# Mutating a nanobody against an aldehyde-activating protein

The target is an aldehyde-activating protein from Gammaproteobacteria.

Target sequence: MNYSSTCSCGKVAIKISLPKNIEEYEPRACDCDFCMARSLSYLSDSNGQLKVYHSSELEPFKQGSEQASFWQCSSCHDLVVVTCEIDNHTKGAINARMFEKQYNLKPAVSVSPKTLAPEEKLNRWNTVWLKVEFCD

Starting nanobody, numbered sequentially: EVQLLESGGGLVQPGGSLRLSCAASGRTFGLALMAWFRQAPGKERELVSEIFLDGRAFYADSVKGRFTISRDNSKNTLYLQMNSLKPEDTAVYYCNALAARRGRRDLYWGQGTLVTVSS

Computed backbone of the complex, before any changes:
Amino acid sequence: MNYSSTCSCGKVAIKISLPKNIEEYEPRACDCDFCMARSLSYLSDSNGQLKVYHSSELEPFKQGSEQASFWQCSSCHDLVVVTCEIDNHTKGAINARMFEKQYNLKPAVSVSPKTLAPEEKLNRWNTVWLKVEFCD
Amino acid sequence: EVQLLESGGGLVQPGGSLRLSCAASGRTFGLALMAWFRQAPGKERELVSEIFLDGRAFYADSVKGRFTISRDNSKNTLYLQMNSLKPEDTAVYYCNALAARRGRRDLYWGQGTLVTVSS
Repeated sequence: MNYSSTCSCGKVAIKISLPKNIEEYEPRACDCDFCMARSLSYLSDSNGQLKVYHSSELEPFKQGSEQASFWQCSSCHDLVVVTCEIDNHTKGAINARMFEKQYNLKPAVSVSPKTLAPEEKLNRWNTVWLKVEFCD
Repeated sequence: EVQLLESGGGLVQPGGSLRLSCAASGRTFGLALMAWFRQAPGKERELVSEIFLDGRAFYADSVKGRFTISRDNSKNTLYLQMNSLKPEDTAVYYCNALAARRGRRDLYWGQGTLVTVSS
């Protein structure tokens, strides 16, 4: 099933392919200070794919343990996707807010990835995150 | 506020063609994503085709090769050219727009236009 959205200024576009209806997912809200301050929650499925168009309009930054890259629009500063590199593949999770106007998403559930060792975090992300392709 | 008004629906024989139009009026800047959805009786609404502001278009597999989406940004109008129509294309077709402006997104729906393909 395919779903599309843009950042709040329209410069970055995304298309996500999910094996289930997007409204069946429970967004995951990280309880770290950064994610809580910005009310961030994420969607992913290891059998899904995310394409990010006009990705040159995104700028990356690091937080916490710096294992993942956070990608925000350089114009409106919306957080679009968080990614990591695993075995020459880009894996990631999309900010659930990207779809909040179009779909009735389930309430987010709190998660605490900061309690995992760095290797455990990478293993978890590899098993739950999307394949990500940056396109221009 | 944006209003979306569909037109061009009607009764057509299998193998026929129709062209749907959706006129956007009101505060029509920033329509970053426009789409056609359809809903057959007793079924859930489904995406038919979508087109971004830059002209990049996508199609459901069931209509690929038969339907063509386009938009005229100067007239704020969305089109769907529907060729080789089949009875399973019978549905109410809805125009949809995601406006992205001033740090917010707003979603708009039209009221729909009925397409009937008689077998």

All structures and outcomes here are computed predictions, and none has been measured experimentally.

## Trial 1: R101L

Would R101L be a step backward for this binder?

Result: No, in predicted binding it is more like standing still. Arg101, in the binder's CDR3 loop, hydrogen-bonds to target Ser8 backbone to backbone, and leucine keeps that bond. A main-chain contact probably has little need of the positive side chain. The starting sequence remains the working design.

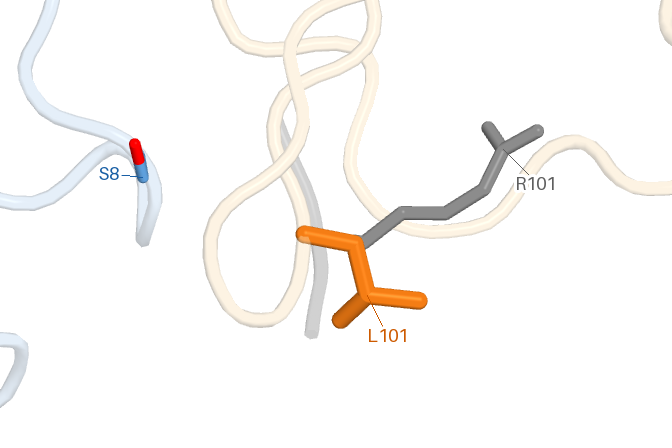
R101L beside target Ser8, with the old side chain gray, the new one orange and the target blue. Each close-up shows one of several predicted models, with close polar atoms joined by dashes; a bond that most other predictions lack is treated as absent in the text.

## Trial 2: F58V

How does F58V affect recognition of the target?

Result: Predicted recognition suffers. Phe58 in CDR2 rests against target Lys15 and Tyr53, whereas the valine variant cannot be placed reliably. A short, branched side chain probably cannot cover the surface that the ring does. Phe58 stays.

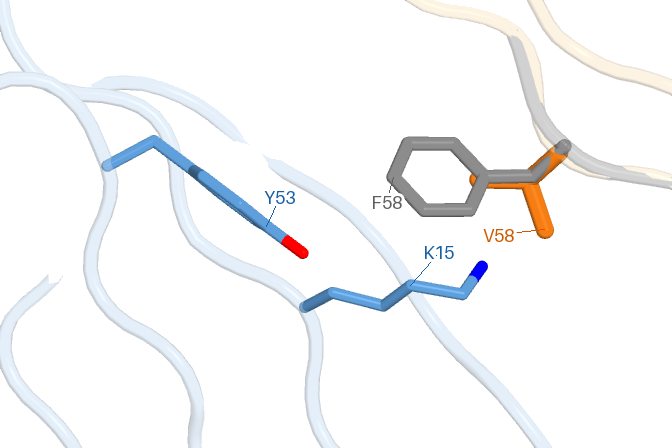
F58V laid onto the earlier design's pose, with target Lys15 and Tyr53.

## Trial 3: D54E+L98I+A100P

Does D54E+L98I+A100P improve, impair or maintain binding?

Result: It is expected to impair binding. Asp54 in CDR2 touches and hydrogen-bonds to target His54. In CDR3, Leu98 meets target Gln102, and Ala100 skims the target from Thr6 to Gly10. The variant's placement is uncertain. A longer acid, a shifted branch or a rigid proline could each disturb the fit, and none is kept.

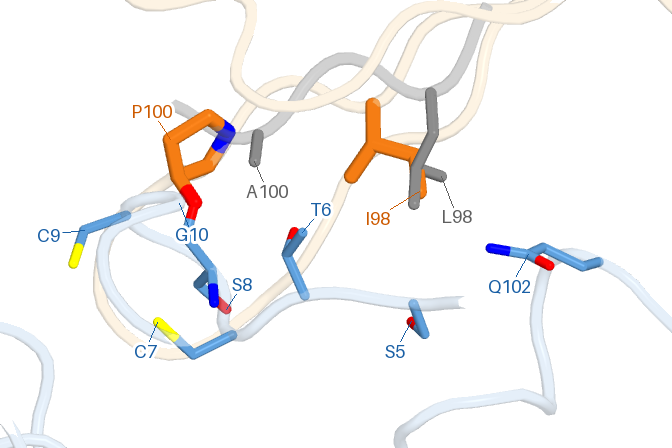
A100P and L98I, with target Ser5 through Gly10 and Gln102.

## Trial 4: L107D

Would L107D set the binder back?

Result: Yes, predicted binding worsens. Leu107 in CDR3 lies against target Gln102, and with aspartate no dependable arrangement emerges. The mutation may remove useful nonpolar contact while putting a charge where water has limited access. Leu107 is retained.

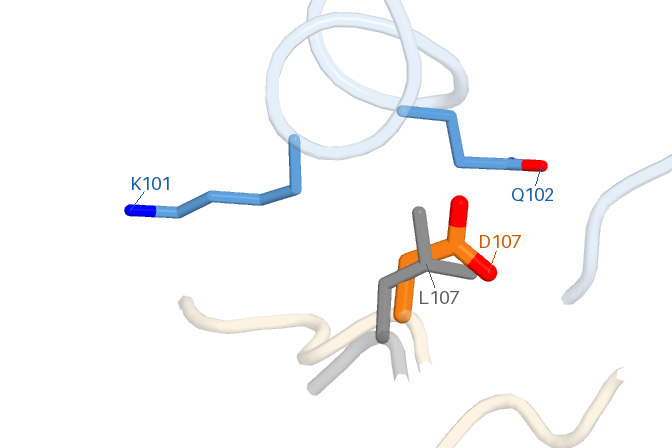
L107D near target Lys101 and Gln102.

## Trial 5: F52W+F58L+L98M

What does F52W+F58L+L98M do to recognition?

Result: Recognition is predicted to suffer. In CDR2, Phe52 covers target Thr6 and Ala13, and Phe58 covers target Lys15 and Tyr53, while CDR3's Leu98 meets target Gln102. The new contacts cannot be assigned with confidence. Losing the ring at binder position 58 echoes F58V, but the bulkier tryptophan or more flexible methionine may also contribute. The working design stands.

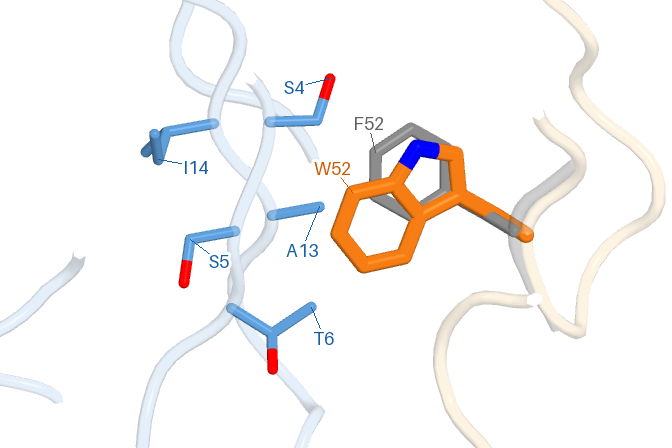
F52W laid onto the earlier design's pose, with target Ser4 through Thr6, Ala13 and Ile14.

## Trial 6: L33D+R56Y+L107T

Would you expect L33D+R56Y+L107T to improve, impair or maintain binding?

Result: Modelled binding is impaired. Leu33 in CDR1 contacts target Ser4, Arg56 in CDR2 leans on target Tyr53, and Leu107 in CDR3 meets target Gln102. The variant has no clear binding position. Exchanging leucines for smaller, polar residues may cost close packing, though the tyrosine's effect cannot be separated out. All three mutations are dropped.

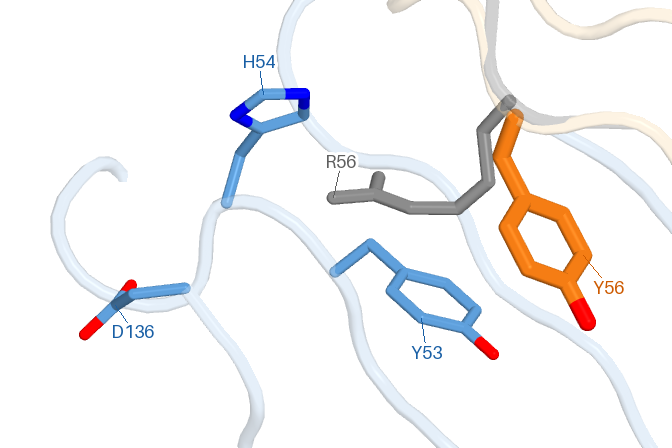
R56Y laid onto the earlier design's pose, with target Tyr53, His54 and Asp136.

## Trial 7: A100S

Is A100S a step backward?

Result: Yes, computed binding worsens. Ala100 in CDR3 only brushes the target from Thr6 to Gly10, yet the serine variant cannot be positioned with confidence. Such light contacts do not explain the loss, although the added hydroxyl might lack room or a partner. Ala100 stays.

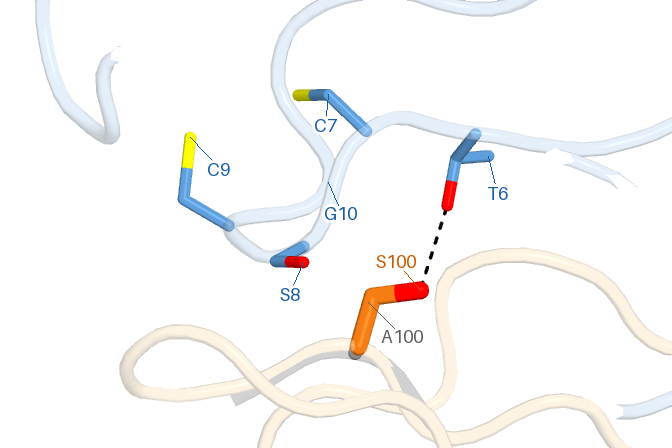
A100S beside target Thr6 through Gly10.

## Trial 8: R101L+G103T+R104Q

How does recognition respond to R101L+G103T+R104Q?

Result: Predicted recognition improves. Within CDR3, Leu101 preserves the main-chain bond to target Ser8. Thr103 loses glycine's backbone hydrogen bond to that serine and merely grazes it, while Gln104 touches it as lightly as arginine does.

These contacts do not account for the gain. Threonine allows fewer backbone shapes than glycine and may steady the loop, and removing two arginines may ease repulsion within it. R101L alone makes little difference, but no single mutation can be credited here. This variant becomes the working design.

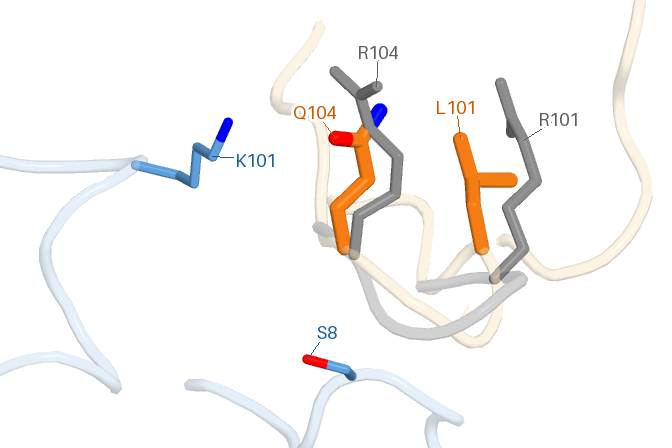
R101L and R104Q, with target Ser8 and Lys101.

## Trial 9: A32S+R102N+T103G

What is your estimate for A32S+R102N+T103G: stronger, weaker or unchanged binding?

Result: Binding is expected to weaken. In CDR1, Ser32 keeps alanine's contact with target Thr6 and adds a hydrogen bond to it. In CDR3, however, Asn102 loses the main-chain bond that Arg102 makes to target Ser8, and Gly103, like threonine, only grazes that serine. The lost bond or a looser loop may outweigh the new interaction. None of the mutations is carried forward.

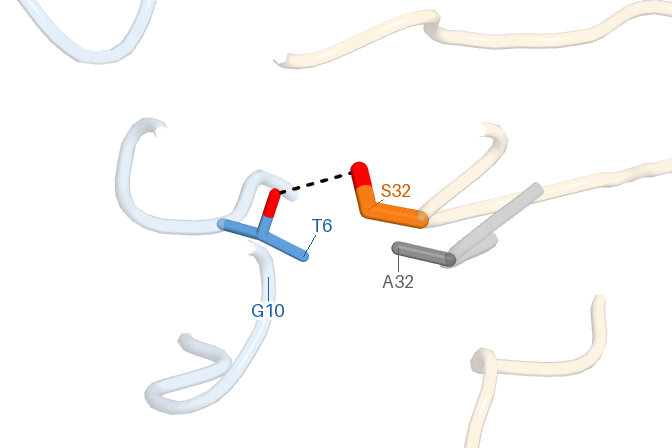
A32S near target Thr6 and Gly10.

## Trial 10: R105K

Would R105K be a step backward for this binder?

Result: No, it is a predicted step forward. Arg105 in CDR3 hydrogen-bonds to the target backbone at Thr6, Arg97 and Met98, and lies against target Ser8 and Met98. Lysine keeps the bonds to target Thr6 and Met98, trades the one to Arg97 for one to Ser5, and settles against Cys7 and Ser8. Binder Arg102 also gains a main-chain bond with target Cys9.

The charge is unchanged, so the benefit plausibly comes from shape: lysine's compact tip may let the loop sit better than arginine's broad, flat group does. R105K joins the working design.

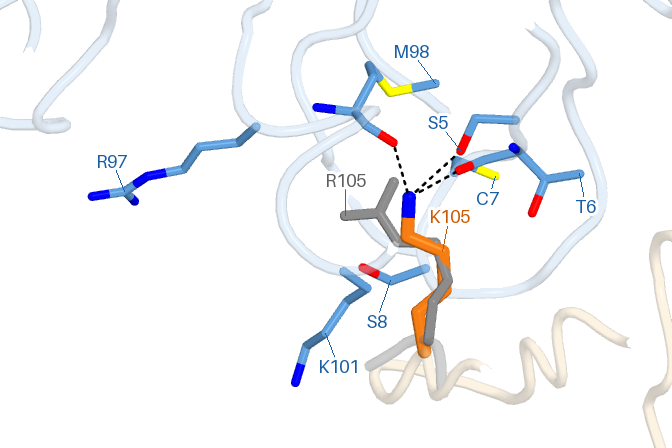
R105K among target Ser5 through Ser8, Arg97, Met98 and Lys101.

## Trial 11: Q104N+K105L+L107Y

What effect does Q104N+K105L+L107Y have on recognition?

Result: Predicted recognition suffers badly, and no reliable complex emerges. Leucine's side chain cannot make the hydrogen bonds that binder Lys105 offers target Ser5, Thr6 and Met98. That seems a likelier cause than shortening binder Gln104, which hardly reaches target Ser8, but tyrosine could also crowd target Gln102. These CDR3 mutations are discarded.

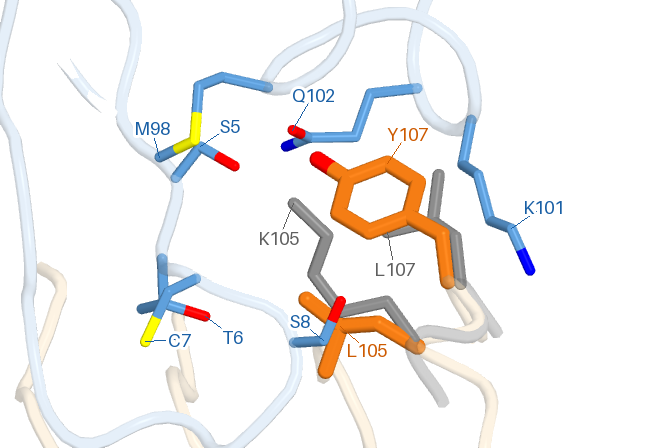
K105L and L107Y, with target Ser5 through Ser8, Met98, Lys101 and Gln102.

## Trial 12: L98Y

Does L98Y strengthen, weaken or preserve binding?

Result: It is expected to weaken binding greatly. Binder Leu98 sits against Gln102 in a target helix, and the tyrosine variant's position is unresolved. A long, rigid ring may simply not fit the space that leucine occupies. Leu98 stays.

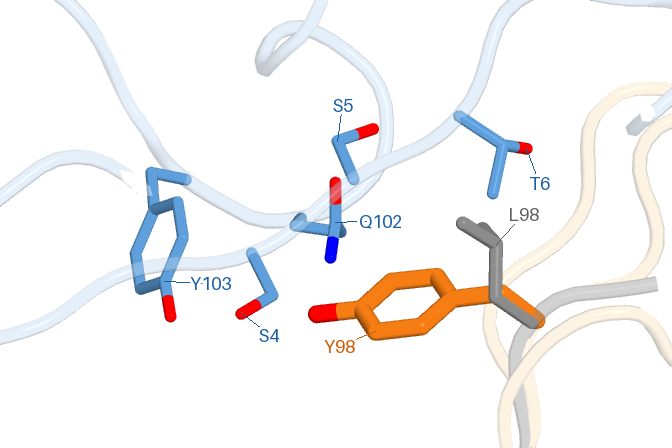
L98Y laid onto the earlier design's pose, with target Ser4 through Thr6, Gln102 and Tyr103.

## Trial 13: L101I+T103S+L107F

Would the binder lose ground with L101I+T103S+L107F?

Result: Yes, modelled binding worsens sharply. In the working design's CDR3, Leu101 bonds to the backbone of target Ser8, Thr103 brushes that serine, and Leu107 meets target Gln102. The variant's contacts are too uncertain to read. Phenylalanine may be too bulky, or the altered branching at the other two positions may reshape the loop. None is adopted.

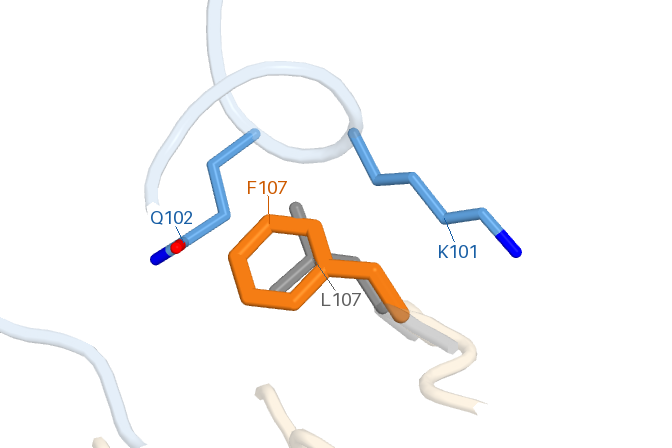
L107F beside target Lys101 and Gln102.

## Trial 14: F52Q

How well does the binder recognise the target after F52Q?

Result: Predicted recognition suffers severely. Phe52 in CDR2 now spans Ser4, Thr6 and Ala13 on the target's strands, whereas the glutamine variant finds no convincing placement. These small target residues probably offer a shallow surface that suits a flat ring better than a flexible, polar amide. Phe52 is retained.

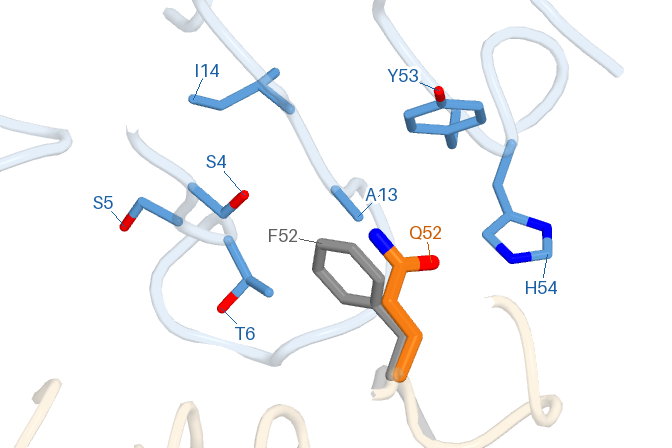
F52Q laid onto the earlier design's pose, with target residues including Ser4, Thr6, Ala13 and Tyr53.

## Trial 15: R56Q+L98F+T103F

Should we expect R56Q+L98F+T103F to improve, impair or maintain binding?

Result: Computed binding is heavily impaired. Binder Arg56 lies against target Tyr53, binder Leu98 meets target Gln102, and binder Thr103 skims target Ser8. The variant yields no trustworthy geometry. A ring at position 98 recalls L98Y, but losing a cation beside an aromatic ring or enlarging position 103 could also matter. The working design is unchanged.

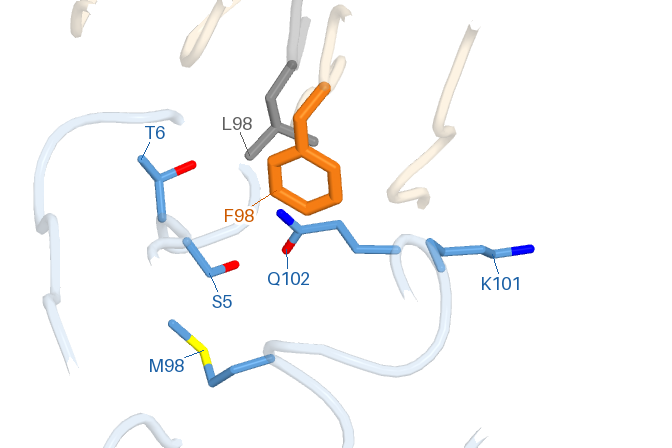
L98F with target Ser5, Thr6, Met98, Lys101 and Gln102.

## Trial 16: F52M

Is F52M a step backward?

Result: Yes, predicted binding worsens. Met52 in CDR2 keeps phenylalanine's contact with target Ala13 and reaches target Tyr53, but gives up target Ser4 and Thr6. The loss is smaller than with glutamine, suggesting that nonpolar character supplies part of what is needed and the ring's breadth supplies more. Phe52 stays.

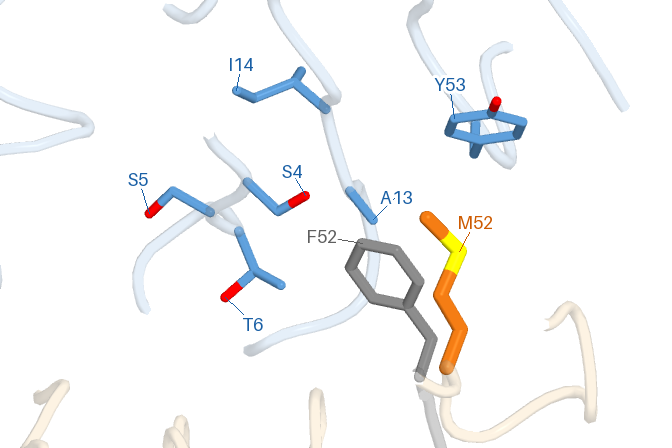
F52M with target Ser4 through Thr6, Ala13, Ile14 and Tyr53.

## Trial 17: L98T

Does L98T improve, impair or maintain binding?

Result: It is predicted to impair binding greatly, leaving the binder's placement in doubt. Threonine is shorter and more polar than binder Leu98 and may fail to reach target Gln102. Since the larger tyrosine also fares badly, this position seems to need both leucine's size and its nonpolar surface. The mutation is not kept.

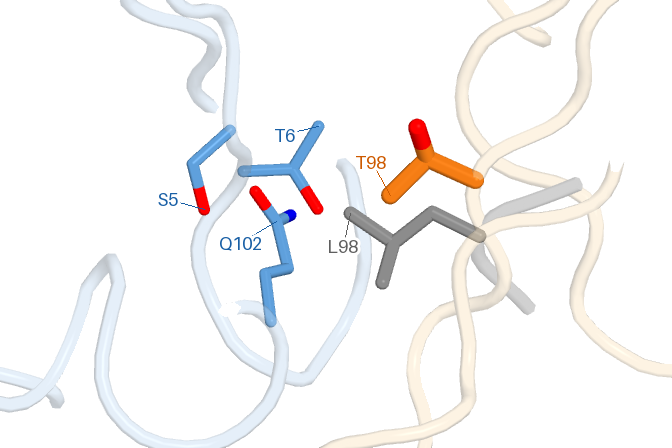
L98T near target Ser5, Thr6 and Gln102.

## The final design: R101L+G103T+R104Q+R105K

The best design overall is the working design from trial 10. Its predicted binding is far better than that of the starting nanobody, although its modelled interface carries only moderate confidence.

Final sequence: EVQLLESGGGLVQPGGSLRLSCAASGRTFGLALMAWFRQAPGKERELVSEIFLDGRAFYADSVKGRFTISRDNSKNTLYLQMNSLKPEDTAVYYCNALAALRTQKDLYWGQGTLVTVSS

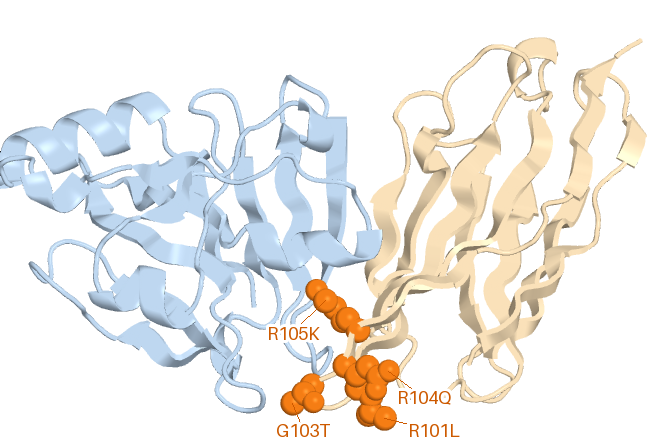
The final complex, with the target pale blue, the binder pale orange and the side chains that differ from the start as orange spheres.

## What does this target want from a binder?

Against the target's strands, the predictions favor aromatic rings in CDR2: Phe52 over target Ser4, Thr6 and Ala13, and Phe58 against target Lys15 and Tyr53. Binder Glu50, never mutated here, adds a salt bridge to target Lys15 and a hydrogen bond to target Ser4. Binder Leu33, Asp54 and Arg56 also make contact, but they change only in combinations, so their individual needs remain uncertain.

In CDR3, the predictions favor leucines at 98 and 107 against target Gln102, a small alanine at 100, and lysine at 105 to bond with target Ser5 and the backbone of target Thr6 and Met98. Binder positions 101 and 102 hold target Ser8 and Cys9 through the main chain, and binder Leu101, Thr103 and Gln104 are favored as a set.

On the binder, the predictions argue against removing the ring at 52 or 58, putting tyrosine or threonine at 98, adding a hydroxyl at 100, or placing aspartate at 107. They appear to favor a close overall fit, which an extra hydrogen bond does not guarantee.